Engineer: How does a binder grip a site that mixes greasy methionine, proline and leucine side chains with a charged glutamate and backbone groups that need hydrogen-bond partners? The target is Replication protein A from Methanococcus maripaludis, and the binder is a nanobody.

Target sequence: MNYKISELMPNLSGTINAEVVAAYPKKEFSRKDGTKGQLKSLFLKDDTGSIRGTLWNELADFEVKKGDIAEVSGYVKQGYSGLEISVDNIGIIEKSLEHHHHHH

Starting nanobody: QVQLQESGGGLVQAGGSLRLSCAASGYTVSDWNNGWYRQAPGKEREFVAAIFWSGRTNYADSVKGRFTISRDNAKNTVYLQMNSLKPEDTAVYYCAARDPSNIAVTYWGQGTQVTVSS

Folding the sequences together gives this model.
């Protein structure tokens, strides 16, 4: 079942179809126990809103670009500035058509 | 100001039924996302069911087919009908509400205890 971003609720697992508004570079972090991890942050939008998504560890290596339309599944939690989705699965529905308007 | 007041909790034997009510004020229930959550001692608050502003509903897998969320717009009230109750349904049940245009805030009721005896 796909949700609109405005339909997300905390502590819910859900799937959205969203445009990738931003895909930030992968970065490393230190866990409280001293081990290392990696993450990649995304800003995602649909026609109802936007939400931050986080690709943890192995998912941070997934190739995703600004303008892609993605199917994103994950766990929704209350973050510092609102709801966030911790991504469990991501797939590209449609690759970006970035410079479509730049042919002129 | 948004206020949510739950009622209808209590003690029930396994296999029994309860209906929870959430009387809402400060917003119109049909314009917002409304939900039920539950929290057992020592556990994180768990999603149970939602009815969205669109009228769509969603349920946790553990309650599908047994629980039904609904709303009465004239009474500005959200309901959770709980059938075929199991001891694992024992928890404090919370009503929740979110304005779909304001992702920063979730409003919570005070909770109502549901206890299902074996």
């Amino acid at each position: 079942m796909n949700y609109k971003i405005s339909e997300l609720m905390p502590n819910l697992s859900g799937t959205i179809n969203a445009e990738v508004v931003a895909a930030y570079p992968k970065k490393e972090f230190s866990r409280k126990d001293g081990t290392k991890g990696q993450l990649k942050s995304l800003f995602l939008k649909d026609d109802t809103g936007s939400i931050r998504g986080t690709l943890w560890n192995e998912l941070a290596d997934f190739e995703v670009k600004k303008g892609d339309i993605a199917e994103v599944s994950g766990y929704v939690k209350q973050g510092y500035s609102g709801l966030e989705i911790s991504v469990d699965n991501i797939g590209i529905i449609e690759k970006s058509l970035e410079h479509h308007h730049h042919h002129h | 100001q948004v206020q949510l007041q739950e009622s209808g909790g209590g003690l029930v034997q396994a296999g029994g039924s309860l209906r929870l009510s959430c009387a809402a004020s400060g917003y119109t229930v049909s314009d917002w996302n409304n939900g039920w959550y539950r929290q057992a001692p020592g556990k994180e608050r768990e999603f149970v069911a939602a009815i969205f502003w669109s009228g769509r509903t969603n349920y946790a897998d553990s309650v599908k087919g047994r629980f039904t969320i609904s709303r009465d717009n004239a009474k500005n009230t959200v309901y959770l009908q709980m059938n075929s109750l199991k001891p694992e349904d024992t928890a404090v049940y919370y009503c929740a509400a979110r304005d779909p245009s304001n992702i920063a805030v979730t409003y919570w009721g005070q909770g109502t205890q549901v206890t299902v005896s074996s």

Analyst: The structures and binding effects here, however believable, are computed predictions and not measurements. Numbering is sequential along each chain, with no antibody scheme. The nanobody's CDR1 and CDR2 loops meet the target around Tyr3, Ser6 and Glu7, its framework covers Met9 to Leu12, and CDR3 reaches Met9, Pro10, Gln78 and Leu83.

Engineer: With that as the working design, what do the binder edits Asn33Ala and Arg56Ile do?

Analyst: The modelled interaction gets much weaker. Asn33 in CDR1 normally hydrogen-bonds to the target's Ser6 backbone, while Arg56 in CDR2 bonds to its Asn2 backbone and forms a salt bridge with Glu7. Neither new side chain can make those bonds, but the mutant has no reliable pose, and the two effects cannot be separated.

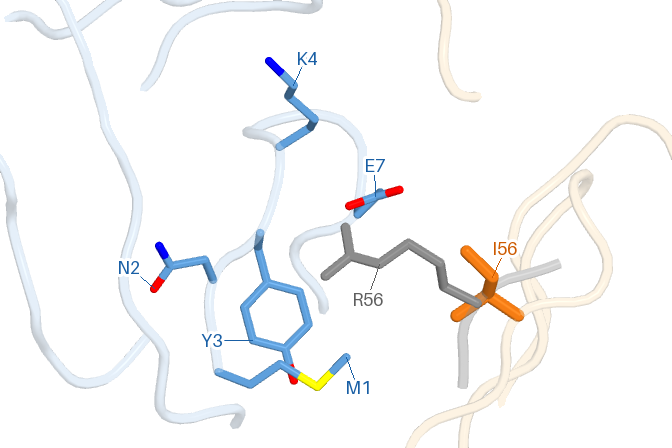
Arg56Ile is shown near target Met1, Asn2, Tyr3 and Glu7, with the old side chain gray, the new one orange and the target blue. These views use one predicted model apiece and draw its polar contacts as dashes; the text counts only contacts that most of the models share.

Engineer: What about Phe52Ala with Asn58Asp, both in CDR2?

Analyst: The modelled interaction gets stronger, and this becomes the working design. Ala52 still rests against target Glu7 but gives up the ring's contact with Tyr3. Asp58, like the asparagine, hydrogen-bonds to Tyr3 and packs against it. Binder Asn33 gains packing with target Glu7 and Met9, and Phe47 with target Asn11, although Arg56 loses its packing with Glu7. Less bulk may let the surfaces settle together, but neither edit can be credited alone.

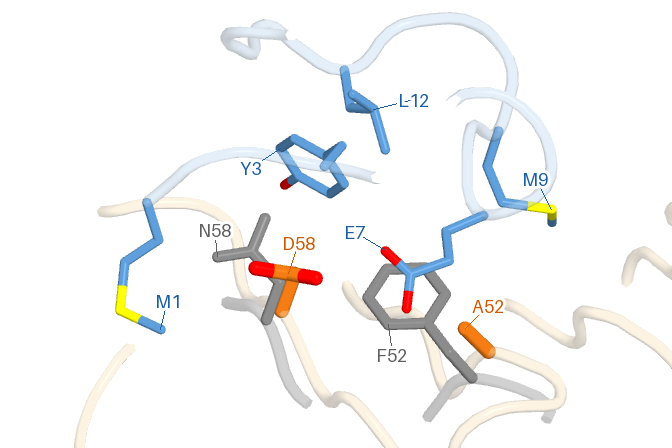
Phe52Ala and Asn58Asp appear with target Tyr3, Glu7 and Met9.

Engineer: And Gly35Met in CDR1?

Analyst: That makes the modelled interaction far weaker. Gly35 only grazes target Met9, and with methionine the nanobody cannot be placed with confidence. There is probably no room for a long side chain.

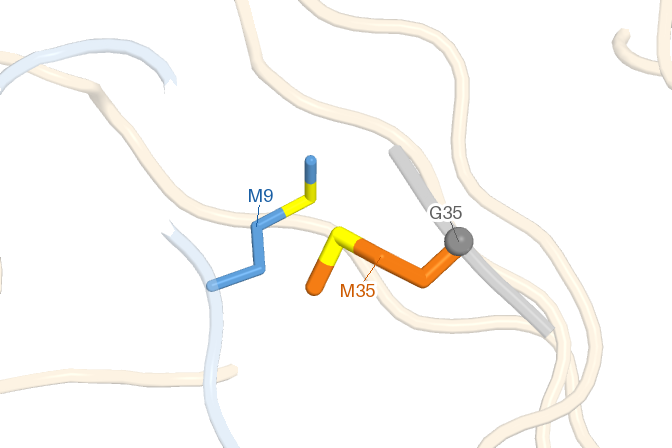
Gly35Met is drawn beside target Met9.

Engineer: How does Ser54Lys in CDR2 fare with Ala104Asn in CDR3?

Analyst: The modelled interaction weakens. Ser54 hydrogen-bonds to target Glu7, whereas lysine finds no lasting partner despite its opposite charge. Binder Trp53 also loses its packing with Glu7, and Arg56 its bond to the target's Met1 backbone. Position 104 keeps its backbone bond to target Gln78, so the cost seems to lie in CDR2.

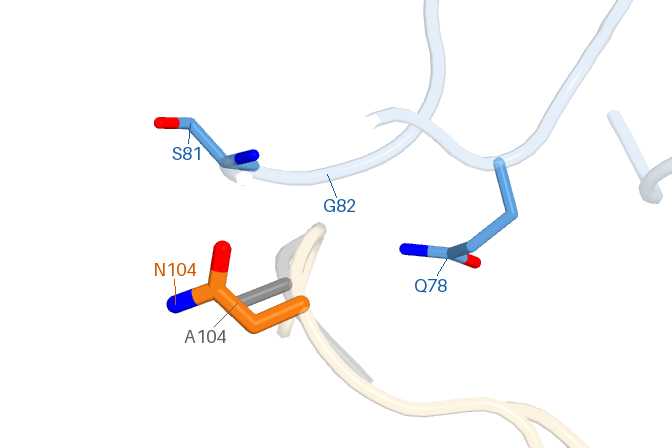
Ala104Asn is shown with target Gln78, Ser81 and Gly82.

Engineer: What happens with Arg98Lys in CDR3?

Analyst: The modelled interaction is about the same, so arginine stays. Lysine retains packing with target Leu83 but drops the Met9 contact and the hydrogen bond to Gln78. Another long, positive side chain apparently suffices in this background.

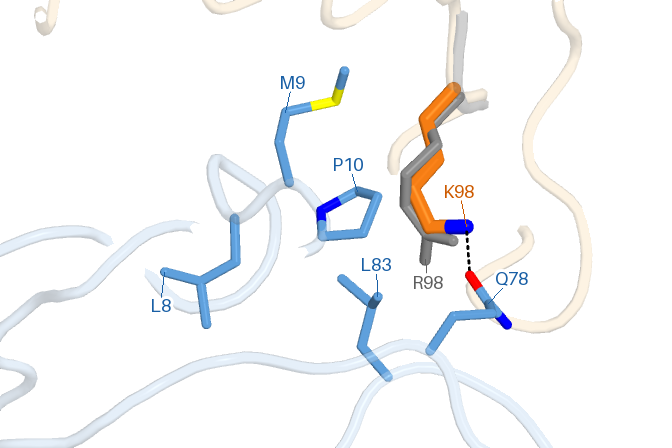
Arg98Lys appears among target Met9, Gln78 and Leu83.

Engineer: And Asn33Arg together with Arg98Ile?

Analyst: The modelled interaction becomes much weaker, and no dependable pose emerges. Asn33 ordinarily fits against target Ser6, Glu7 and Met9, where arginine may be too large. Isoleucine cannot supply Arg98's bond to target Gln78, though lysine manages without it. Either edit could be responsible.

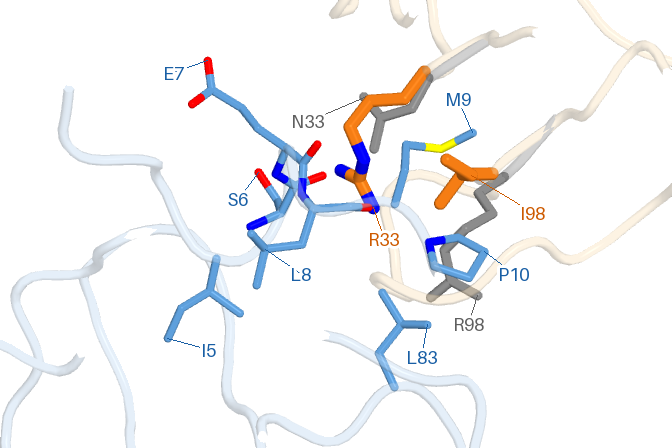
Asn33Arg and Arg98Ile are laid onto the earlier design's pose, near target Ser6, Glu7, Met9 and Leu83.

Engineer: What comes of Ser54Ile with Ala104Thr?

Analyst: A weaker modelled interaction. Thr104 keeps the backbone bond to target Gln78 and adds packing with Ser81, but Ile54 has no hydroxyl and merely brushes Glu7. Again binder Trp53 loses its packing with target Glu7, and Arg56 its bond to Met1. The repeated pattern suggests that serine helps hold CDR2 in place.

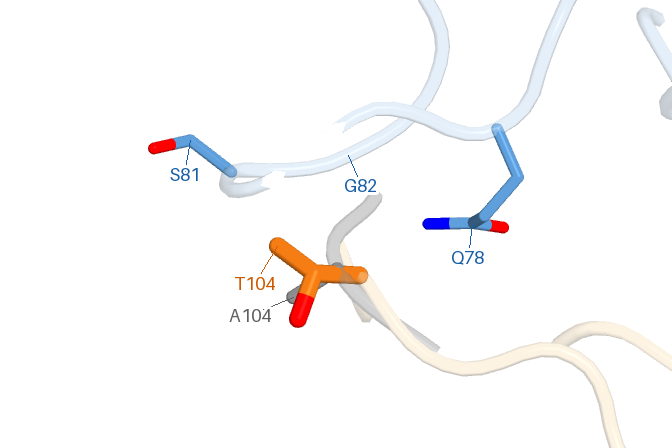
Ala104Thr is drawn with target Gln78, Ser81 and Gly82.

Engineer: What does Asn33Lys do alone?

Analyst: It leaves the modelled interaction far weaker. Asparagine's bond to the target's Ser6 backbone and its packing with Glu7 and Met9 give way to an uncertain pose. A long, charged side chain seems to fit poorly here, even beside a glutamate.

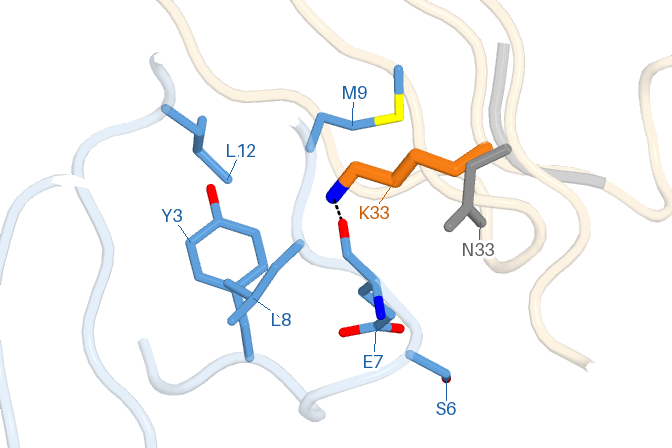
Asn33Lys is shown near target Ser6, Glu7 and Met9.

Engineer: How about Thr106Val in CDR3?

Analyst: The modelled interaction strengthens, and the edit joins the working design. Valine has a methyl in place of threonine's hydroxyl, and it trades a hydrogen bond to target Gln78 for packing against Pro10. Binder Arg98 also leaves target Met9 and Gln78 to bond with the backbone of Ile5, Ser6 and Leu8. The gain plausibly reflects both a nonpolar neighbour for the proline ring and a good match between arginine and backbone carbonyls.

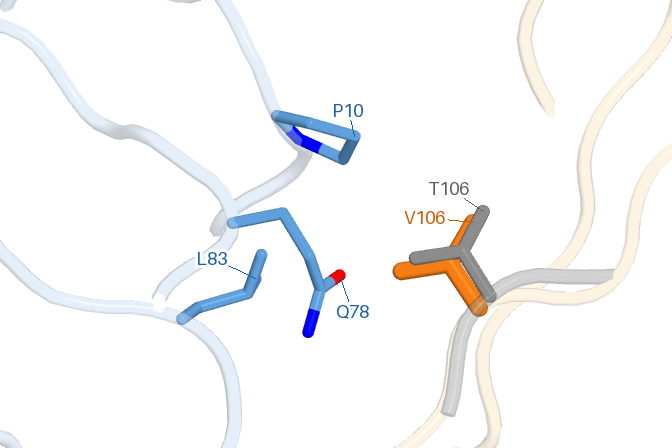
Thr106Val appears with target Pro10, Gln78 and Leu83.

Engineer: And Asn33Ser on that design?

Analyst: The modelled interaction gets much weaker. Serine keeps the bond to the target's Ser6 backbone and the Met9 contact but no longer packs with Glu7. Framework Trp108 loses target Pro10, while binder Arg98 gains packing with Ser6. Asparagine's extra reach may matter, though these changes hardly explain so large a drop.

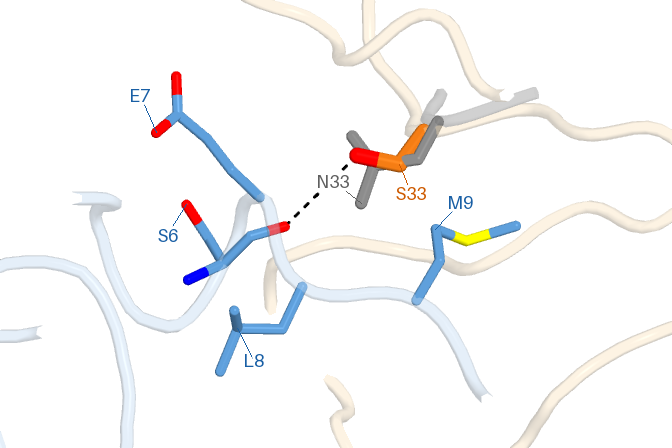
Asn33Ser is drawn beside target Ser6, Glu7, Leu8 and Met9.

Engineer: What is the effect of Trp53Tyr in CDR2?

Analyst: A stronger modelled interaction, so the working design takes Tyr53. Like tryptophan, it hydrogen-bonds to target Ser6 and lies against it, and it adds packing with Glu7. The smaller ring may fit this stretch more closely while still offering a polar group.

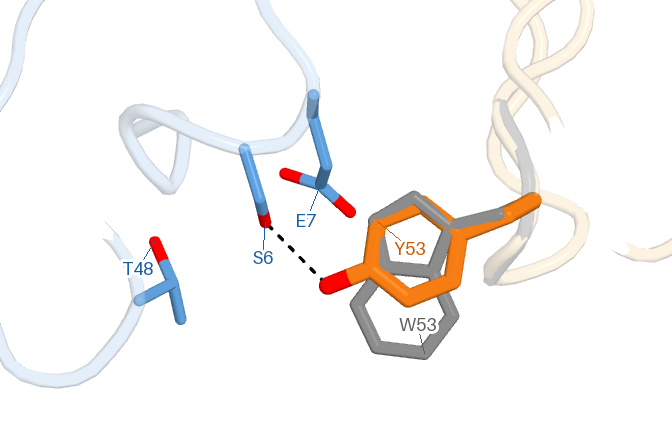
Trp53Tyr is shown with target Ser6, Glu7 and Thr48.

Engineer: What about Arg98Tyr?

Analyst: The modelled interaction is far weaker. Tyrosine packs with target Leu8, Met9 and Leu83 and keeps the Leu8 backbone bond, but loses those to Ile5 and Ser6. Elsewhere, binder Asn33 loses target Glu7 and Ile103 loses Ile51, while a regained salt bridge from Arg56 to Glu7 does not compensate. A rigid ring probably cannot follow this backbone as a flexible, positive side chain can.

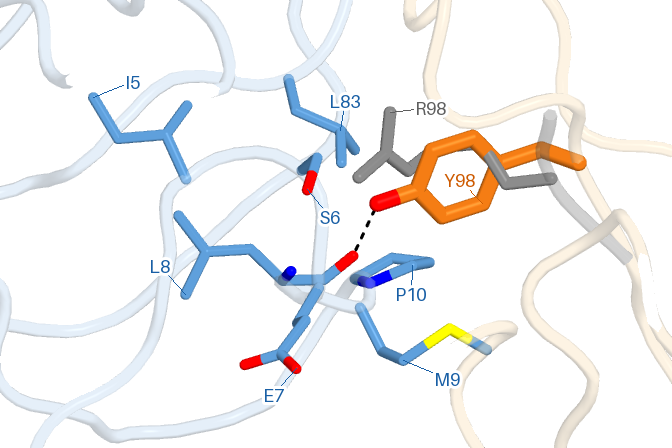
Arg98Tyr appears among target Ile5, Ser6, Leu8, Met9 and Leu83.

Engineer: And Tyr53Asn with Arg98Asn?

Analyst: Together they weaken the modelled interaction. Asn53 has no steady hold on target Ser6 or Glu7, and Asn98 retains only the Leu8 backbone bond. Binder Ser54 loses its bond to Glu7 too, although Arg56 forms the salt bridge. Both replacements may be too short, but their shares are unknown.

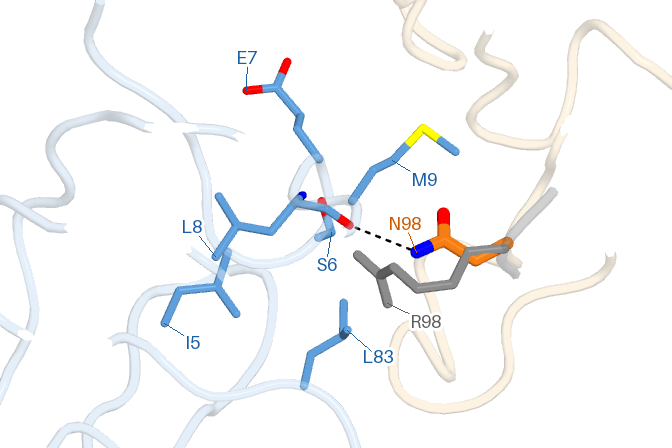
Arg98Asn is drawn with target Ile5, Ser6, Leu8 and Leu83.

Engineer: How does Ile103Leu in CDR3 fare?

Analyst: The modelled interaction is essentially unchanged, and isoleucine stays. Both residues pack with target Ile51 and Leu83 and bond backbone to backbone with Leu83. Leucine also reaches target Ile5, but binder Arg98 loses its bond there, so the changes may cancel.

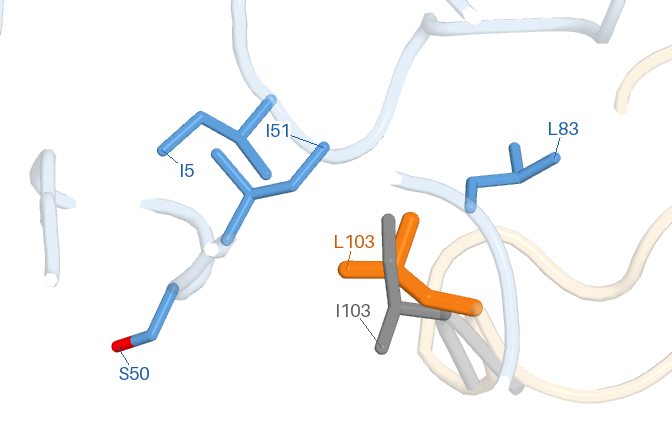
Ile103Leu is shown near target Ile5, Ile51 and Leu83.

Engineer: What happens with Tyr53Gln and, in CDR3, Pro100Leu?

Analyst: This mutant's modelled interaction is much weaker. Gln53 loses tyrosine's hold on target Ser6 and Glu7, while Leu100 touches Ser6 as proline does. Binder Ile103 also loses target Ile51, despite new contacts for Arg56 and Arg98. Losing the aromatic ring, loosening the loop by removing proline, or both could account for it.

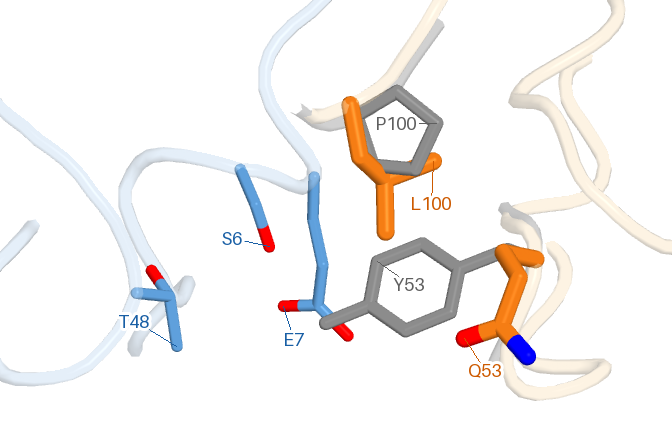
Tyr53Gln and Pro100Leu appear with target Ser6, Glu7 and Thr48.

Engineer: And Ser54His with Arg56Gln?

Analyst: The modelled interaction gets weaker. His54 keeps the bond to target Glu7 and adds packing, but Gln56 only skims Met1 and Glu7, where arginine bonds to the Met1 and Asn2 backbone and lies against Tyr3. Binder Tyr53 loses packing with Glu7, and Asp58 shifts its packing from Tyr3 to Met1. That points toward position 56, without clearing histidine.

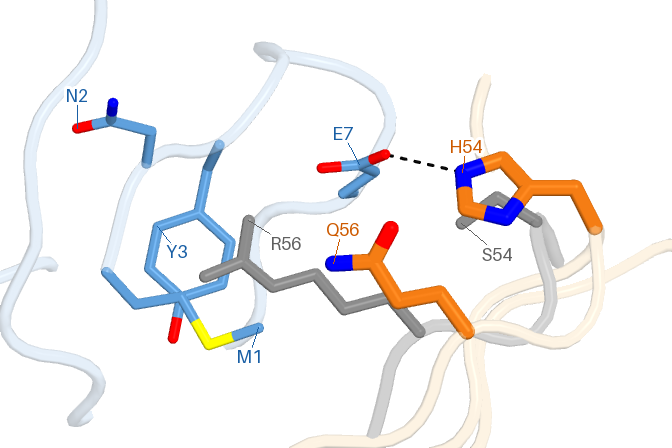
Ser54His and Arg56Gln are drawn with target Met1, Asn2, Tyr3 and Glu7.

Engineer: What does Ala52Val do?

Analyst: The modelled interaction holds roughly level, so alanine remains. Either residue packs with target Glu7, and binder Arg56 exchanges its bond to the Met1 backbone for a salt bridge with Glu7. A little extra bulk appears tolerable.

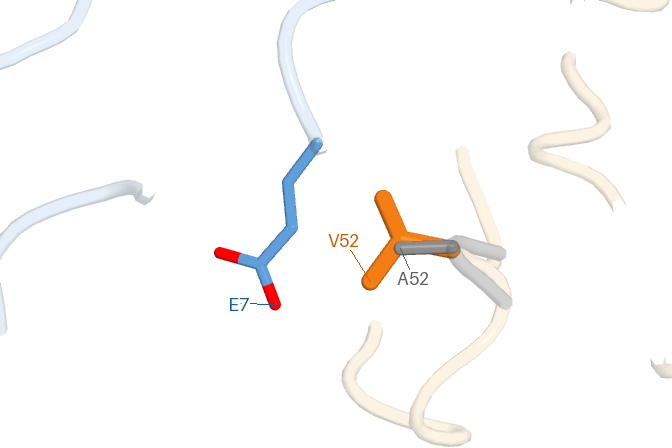
Ala52Val is shown beside target Glu7.

Engineer: And Ala96Met, at the base of CDR3?

Analyst: The modelled interaction becomes far weaker. Methionine packs against target Met9, which alanine scarcely reaches. However, binder Tyr37 loses its packing with target Asn11, and Arg56 and Arg98 lose their bonds to the backbone of Met1 and Ile5, respectively. The added bulk may wedge the surfaces apart.

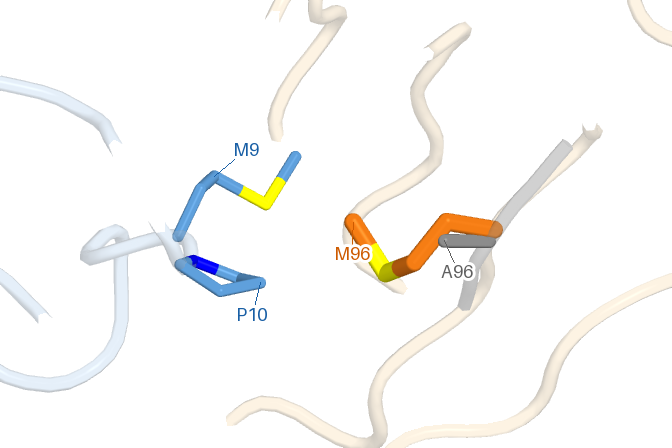
Ala96Met appears with target Met9 and Pro10.

Engineer: Which design is best overall?

Analyst: The working design carrying Phe52Ala, Trp53Tyr, Asn58Asp and Thr106Val. Its modelled interaction is much stronger than the starting nanobody's, and its interface is predicted with confidence.

Final sequence: QVQLQESGGGLVQAGGSLRLSCAASGYTVSDWNNGWYRQAPGKEREFVAAIAYSGRTDYADSVKGRFTISRDNAKNTVYLQMNSLKPEDTAVYYCAARDPSNIAVVYWGQGTQVTVSS

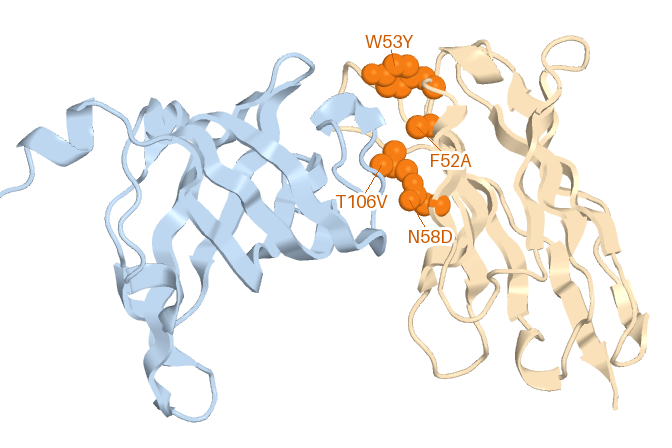
The whole final complex is shown with the target pale blue, the binder pale orange and the side chains that differ from the start as orange spheres.

Engineer: So what does this target want from a binder?

Analyst: The predictions favor well-placed hydrogen-bond donors along the target's N-terminal backbone: binder Asn33 for Ser6, Arg56 for Met1 and Asn2, and Arg98 for Ile5, Ser6 and Leu8. Position 33 looks especially particular about asparagine. Lysine is tolerated at 98, but that comparison precedes Thr106Val. In CDR2 they favor tyrosine at 53 and serine at 54 around target Ser6 and Glu7, and a small residue at 52 paired with Asp58, which meets target Tyr3. The evidence for 54, 56 and 58 comes only from paired edits.

For the greasy patches, they favor binder Val106 alongside Tyr37 and Trp108 at target Pro10, Phe47 at target Leu12, and isoleucine or leucine at 103 against target Ile51 and Leu83. They disfavor bulk at binder positions 35 and 96 near target Met9, tyrosine at 98, and lysine placed near Glu7 on charge alone. Extra packing is not expected to help when it displaces the hydrogen bonds to the target's backbone.